Interviewer: Which surface of the target does this binder cover?

Designer: The target is a bacterial winged helix-turn-helix domain-containing protein, and the 74-residue minibinder lies across its helices and neighbouring strands, mainly using its own first and third helices. All structures and binding outcomes here are computed predictions, with nothing measured experimentally.

Interviewer: The target sequence is: MAMLEVKTIGDTAGLVWNFLRTNGESSLSTLEKKVEAPRSMVSMAVGWLAREGKIEVKDEKRAVRISLKEA

The starting binder is: SNSERDRNRNRLVEGALAFLEIAGEVGVSSRTVRRLRSRALEAERRRESSLVVLEILGEAFDAIDEAMREAAAQ

Backbone model:
């Protein structure tokens, strides 16, 4: 049960990463709407990518904006 | 707007709380889970930046990773 949940978070992180690679900088709201996963799963996936150092996050007035770090 | 910041922070807090339930299931100590849960709820109450909540999510991920590595080493 728990191992499947952790795998699902990792898979969702892959979906978020791929969305950002394809669409560029996106808001958290856009990710929640466009990635096929529950919104709490998207939030966990964003945390996953942030911890891995793969994204930049800006907490702006109108949005939390997320982009891939330059390679 | 302030309401959008609140919405975004609260969505991340929701994620943090869900992640901490998973952390407990994979063997992260009850003390660590309670500490991080308290920090997430306090960030919500104090209307902290979403970046604060992302740090909490990262700490939960680190704790999960460590617990799973320890279990695999059994």
């Amino acid at each position: 049960m728990a191992m499947l949940e952790v795998k699902t978070i990792g898979d969702t992180a892959g979906l978020v990463w791929n969305f950002l690679r394809t669409n560029g900088e996106s808001s958290l709201s856009t990710l929640e709407k466009k990635v096929e996963a529950p919104r709490s799963m998207v939030s966990m996936a964003v945390g996953w990518l942030a911890r891995e150092g793969k994204i930049e996050v800006k907490d702006e007035k109108r949005a939390v904006r997320i982009s891939l770090k330059e390679a | 707007s302030n309401s959008e910041r609140d919405r975004n922070r609260n969505r991340l807090v929701e994620g943090a709380l869900a992640f901490l339930e998973i952390a407990g299931e994979v063997g992260v100590s009850s003390r660590t889970v309670r500490r991080l849960r308290s920090r997430a709820l306090e960030a919500e109450r104090r209307r902290e930046s979403s970046l604060v909540v992302l740090e909490i999510l990262g700490e939960a991920f680190d704790a999960i990773d460590e617990a799973m590595r320890e279990a695999a080493a059994q």

Each variant is ranked against the baseline, meaning the best design so far. How does R5V, in binder helix 1, fare?

Designer: It ranks about the same, so the baseline stays. Arginine rests against target K61, whereas valine meets neighbouring R62. Binder E4 and N8 gain hydrogen bonds to target S29 while those to target K61 and D59 disappear, possibly an even trade.

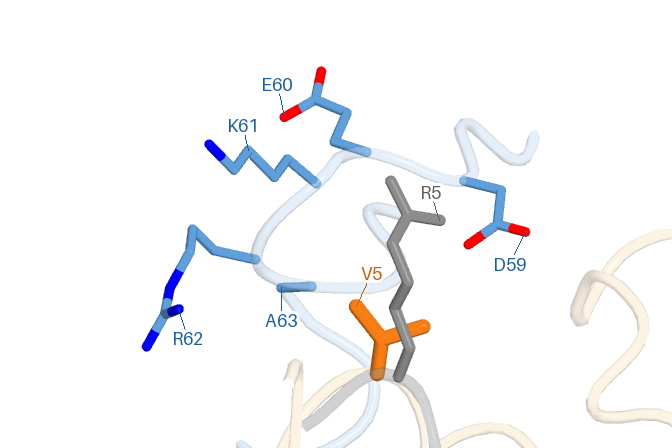
R5V beside target K61 and R62, with the old side chain gray, the new one orange and target residues blue. Dashes in these pictures mark polar contacts in a single prediction; some don't hold up in repeat predictions, and the text doesn't count them.

Interviewer: What about S50V, in helix 3?

Designer: It outperforms the baseline in silico and is carried forward. Valine keeps serine's backbone hydrogen bond to target D59 and adds packing against D59 and V64 on the target's strands, although binder L51 loses touch with D59. A small nonpolar side chain probably fills this space better.

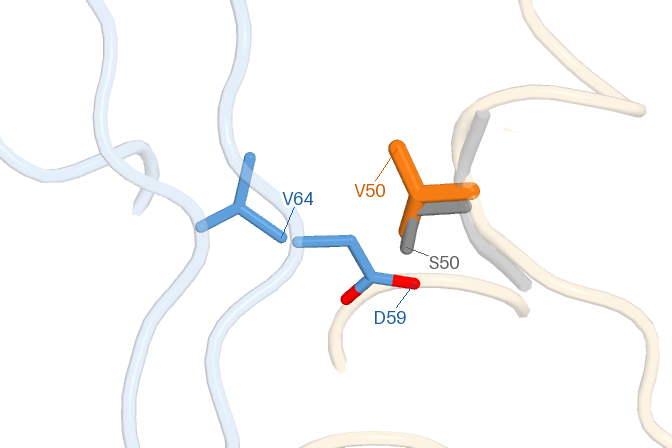
S50V with target D59 and V64.

Interviewer: And L12K, in helix 1?

Designer: That ranks far worse. Lysine still lies against target L28 and S43, and even hydrogen-bonds to the S43 backbone, while binder A18 loses target M44. The likely cost is burying a charge where leucine offers a hydrophobic surface, something a hydrogen bond seldom repays.

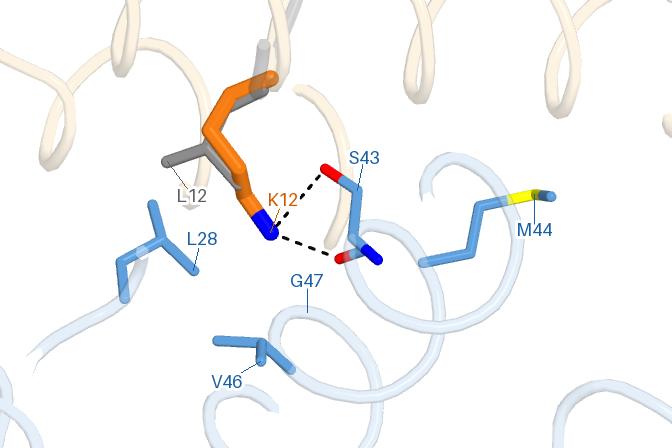
L12K near target L28, S43 and M44.

Interviewer: How does I22F do, further along that helix?

Designer: It underperforms in silico. Phenylalanine retains isoleucine's contact with target E5 and reaches target M1, but binder A18 parts from target M44. The ring may disturb how the helices sit together, even though binder F61 gains contacts.

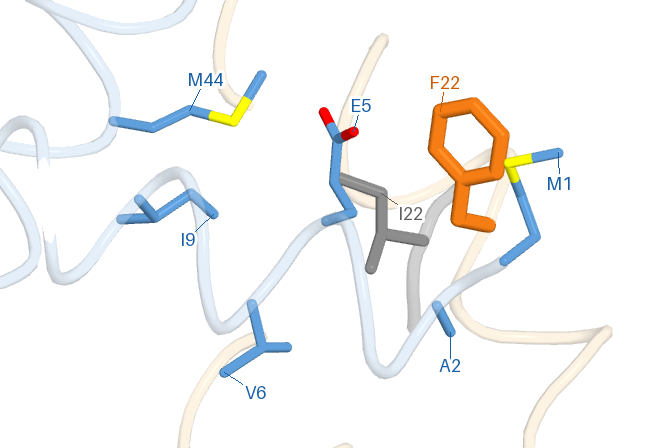
I22F among target M1, E5 and M44.

Interviewer: What does L57M do in helix 3?

Designer: This variant ranks better and becomes the baseline. Where leucine touches only target G47 in the preceding baseline, methionine spans target M44 and G47. Glycine leaves a hollow on a helix surface, and a longer, flexible side chain may settle into it more comfortably.

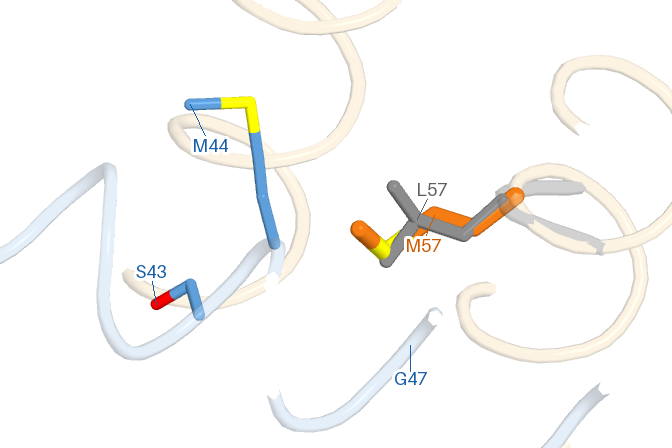
L57M opposite target S43, M44 and G47.

Interviewer: What happens with I22K/M57L?

Designer: Together they rank worse. Lysine only grazes target E5, despite their opposite charges, and leucine holds target M44 but lacks methionine's contact with G47. Undoing the methionine replacement probably contributes, so the lysine's own effect can't be separated out.

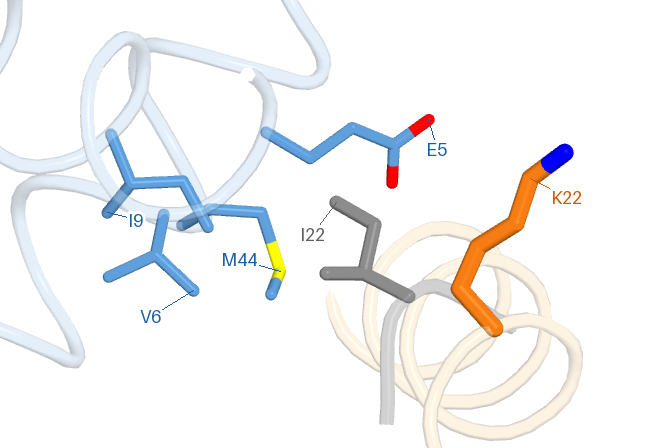
I22K near target E5, I9 and M44.

Interviewer: How about N8S, in helix 1?

Designer: The ranking is essentially unchanged, and asparagine stays. Both side chains touch target L28 and V64. Binder R7 loses its hydrogen bond to target S29 and its salt bridge to E32, which suggests those links are dispensable here.

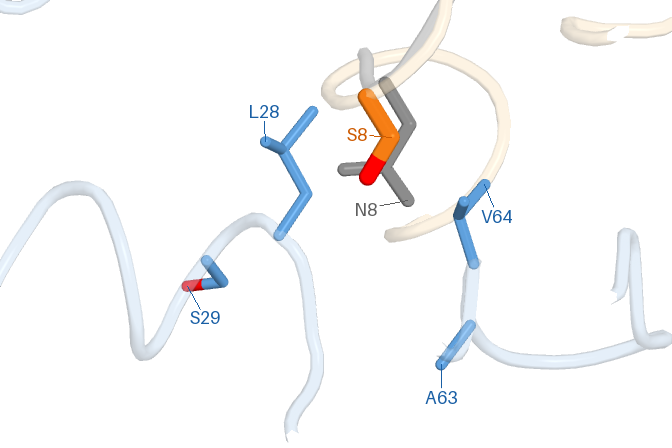
N8S beside target L28, S29 and V64.

Interviewer: Where does V50W rank?

Designer: Far worse than the baseline. Tryptophan reaches target V57, V64 and I66 but gives up the backbone hydrogen bond to D59. Binder N8 also loses target V64, and binder L54 loses target V57. The bulky ring seems to make its contacts at its neighbours' expense.

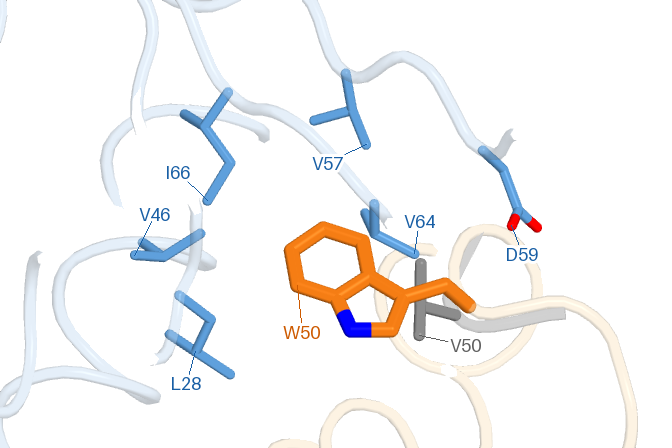
V50W among target V57, D59, V64 and I66.

Interviewer: And the helix 3 pair F61W/D62W?

Designer: That variant underperforms in silico. Binder W61 keeps phenylalanine's contacts with target W48 and R51 and adds V6. Binder W62 hardly reaches R51, with which aspartate forms a salt bridge. Losing that charge pair is a plausible cause, but neither replacement is tested alone.

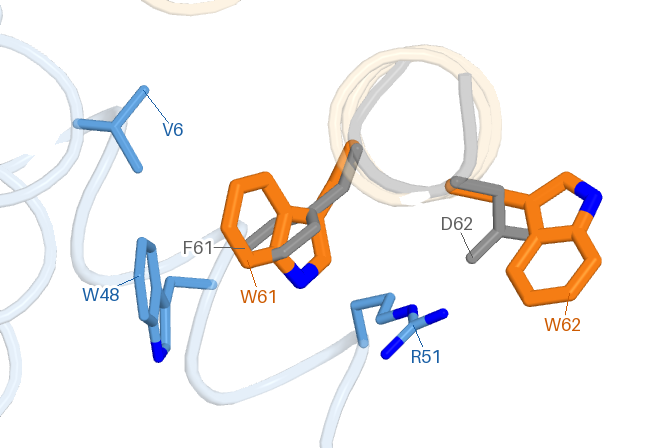
F61W/D62W with target V6, W48 and R51.

Interviewer: What comes of M57G?

Designer: It underperforms by a wide margin in silico. Methionine covers target M44 and G47, while glycine makes no lasting contact with the target. Removing the side chain probably leaves a gap in the interface, and glycine's flexibility may also weaken helix 3.

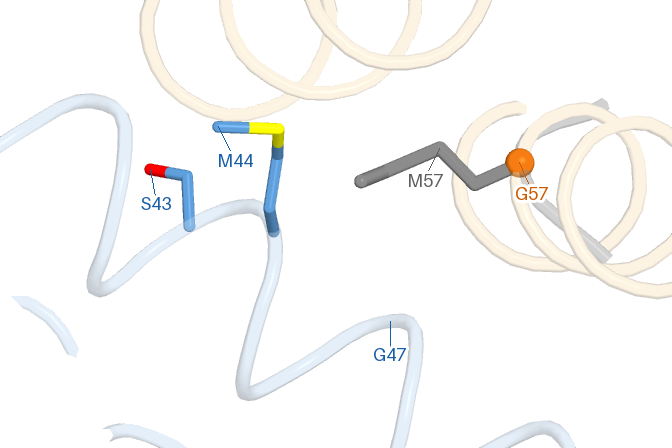
M57G opposite target S43, M44 and G47.

Interviewer: How does S49R fare, in the loop before helix 3?

Designer: It ranks about level and isn't kept. Serine hydrogen-bonds to target D59, whereas arginine merely brushes it, and contacts along binder helix 1 reshuffle. Placing a positive charge near an acid doesn't guarantee a salt bridge.

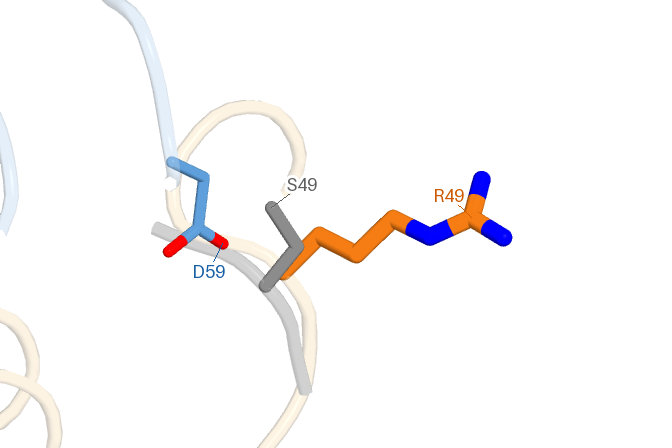
S49R beside target D59.

Interviewer: What about N8I/V50H?

Designer: The pair ranks far worse. Isoleucine preserves asparagine's contacts with target L28 and V64. Histidine touches target V57, D59 and V64 but lacks valine's backbone hydrogen bond to D59, and binder S49 loses its bond to that residue too. Crowding at position 50 would fit the tryptophan result, though N8I may share the blame.

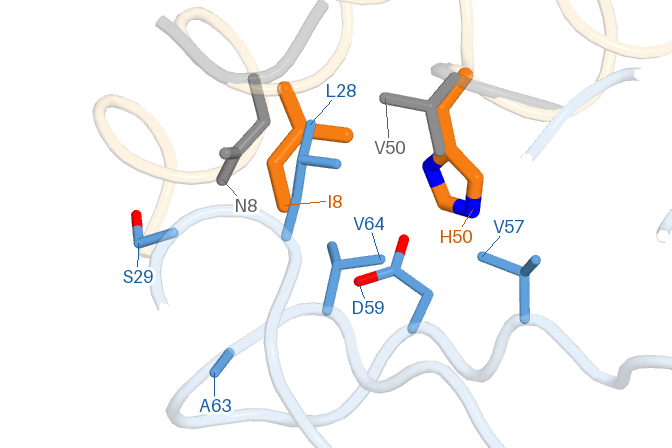
N8I/V50H near target L28, V57, D59 and V64.

Interviewer: And V50K on its own?

Designer: It too ranks far worse. Lysine keeps valine's backbone hydrogen bond and its contacts with target D59 and V64, and adds a salt bridge to D59. Meanwhile, binder R5 loses its own bridge to D59. The new pairing may just displace an existing one while forcing a long, charged side chain into a tight site.

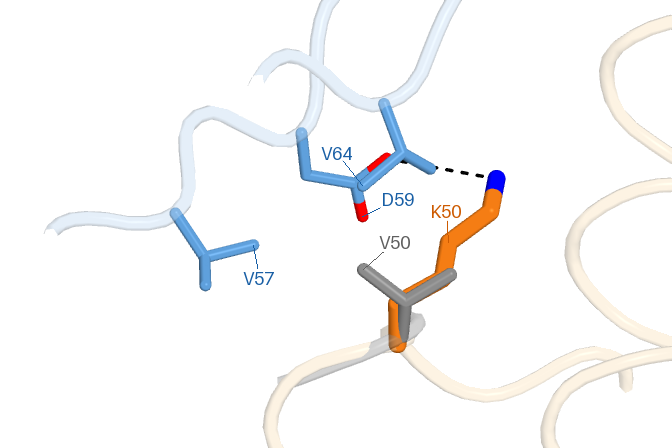
V50K with target V57, D59 and V64.

Interviewer: What is the result of R5Q/F19D, both in helix 1?

Designer: It outperforms the baseline in silico, and both replacements are carried forward. Glutamine lies against target E60 and K61, giving up arginine's salt bridge to D59 and hydrogen bond to the E60 backbone. Aspartate keeps phenylalanine's contact with target M44 but leaves I9, while binder F61 gains target I9, M44 and G47. Removing one ring may let the other settle in, although neither replacement can be credited individually.

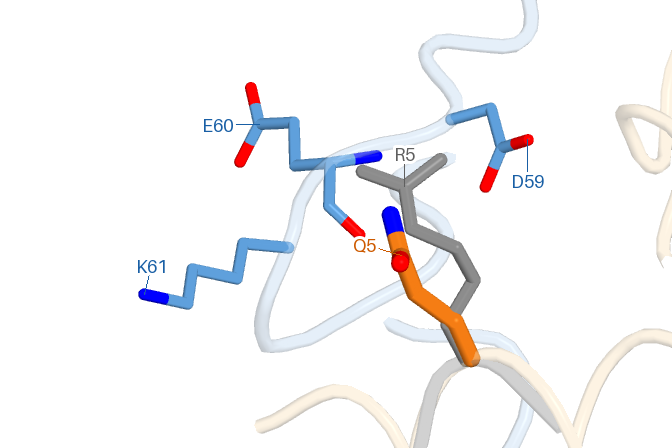
R5Q alongside target D59, E60 and K61.

Interviewer: How does R11K, also in helix 1, compare?

Designer: It ranks much the same, so arginine remains. Lysine preserves the salt bridge to target E32 and the backbone hydrogen bond with S43. It exchanges contact with the like-charged target R39 for contact with L28 and a hydrogen bond to S29. Either positive side chain appears to serve.

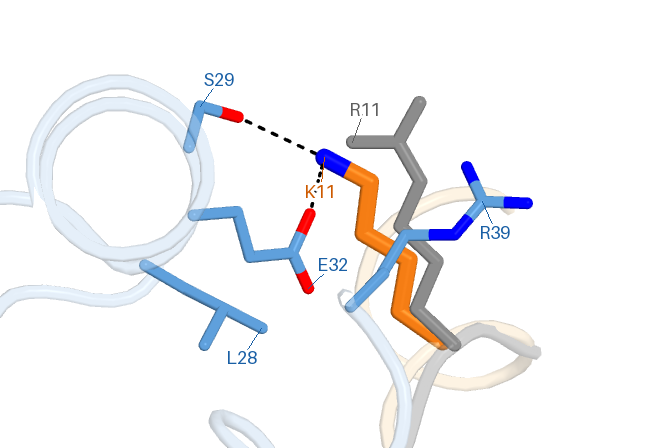
R11K among target L28, S29, E32 and R39.

Interviewer: And R11P?

Designer: Proline ranks worse. It touches target L28, but arginine's links to target E32 and S43 vanish, and binder M57 loses target M44. Proline can't supply the charge and tends to distort helices, so both effects may matter.

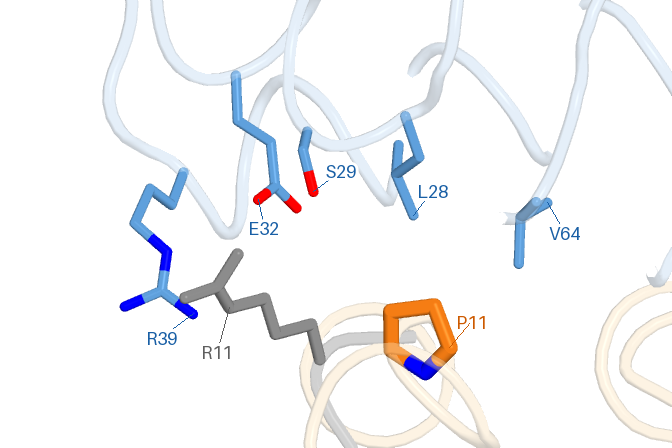
R11P near target L28, E32 and R39.

Interviewer: What does V50I do?

Designer: It underperforms heavily in silico. Isoleucine makes the same contacts as valine with target D59 and V64, so the local contacts don't explain the drop. Elsewhere, binder N8, R11 and E14 lose links to target V64, S43 and R39, respectively. Perhaps even one extra carbon shifts how helix 1 sits.

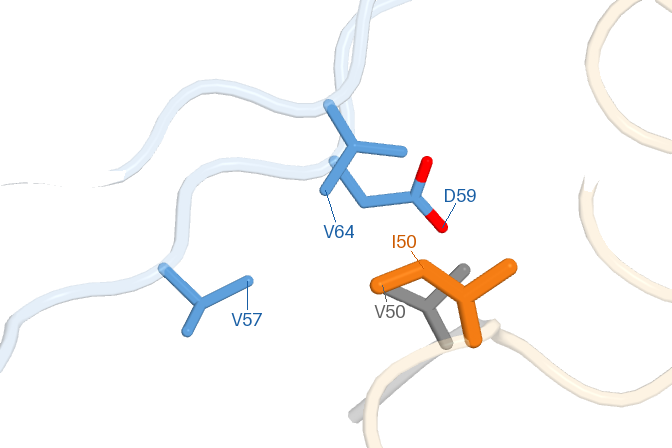
V50I beside target V57, D59 and V64.

Interviewer: How does E25K/F61E fare, with one replacement in each contacting helix?

Designer: It ranks far worse. In the baseline, binder E25 sits near the like-charged target E5, and binder F61 nestles among target I9, M44, G47, W48 and R51. The variant can't be placed reliably on the target, so its contacts are unknown. Putting a charge into the ring's largely hydrophobic site is the likelier problem, but the pair doesn't isolate it.

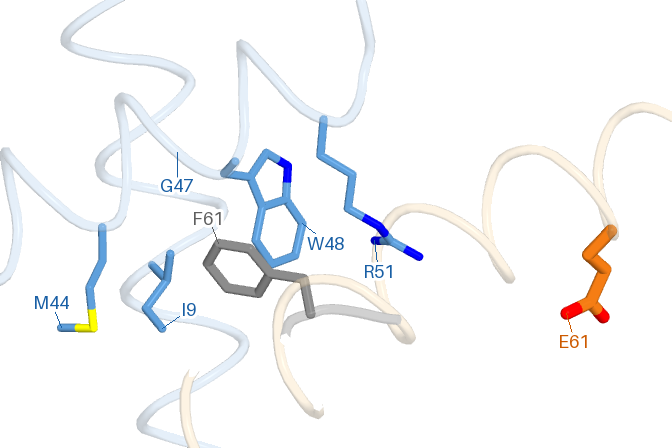
F61E, overlaid on the earlier design's pose, with target I9, M44, G47, W48 and R51.

Interviewer: Which design ranks best overall?

Designer: The one carrying R5Q/F19D/S50V/L57M. It ranks far better than the start, and its interface is predicted with confidence.

Its sequence is: SNSEQDRNRNRLVEGALADLEIAGEVGVSSRTVRRLRSRALEAERRRESVLVVLEIMGEAFDAIDEAMREAAAQ

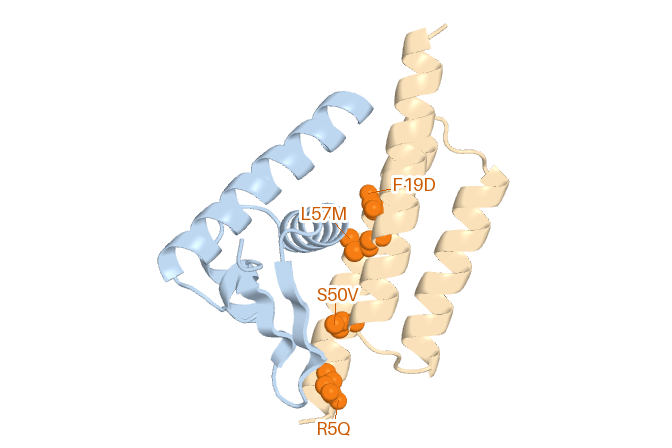
The whole final complex, with the target pale blue, the binder pale orange and side chains that differ from the start as orange spheres.

Interviewer: So what does this target want from a binder?

Designer: The predictions favor a closely fitted hydrophobic core. On binder helix 3, that means valine at 50 against target D59 and V64, with its backbone hydrogen bond intact, methionine at 57 over target M44 and G47, and probably phenylalanine at 61 beside target W48. On helix 1, they favor leucine at 12 against target L28 and S43, and isoleucine over phenylalanine at 22.

Around that core, the best model pairs a positive side chain at binder position 11 with target E32, binder E14 with target R39, and binder D62 and D65 with target R51. Binder positions 5, 8 and 49 look more tolerant, and aspartate at 19 is supported only alongside glutamine at 5.

For predicted binding, the things to avoid in the binder are side chains larger than valine at 50, lysine at 12, glycine at 57, proline at 11 and, less certainly, a charge at 61 or loss of the acid at 62.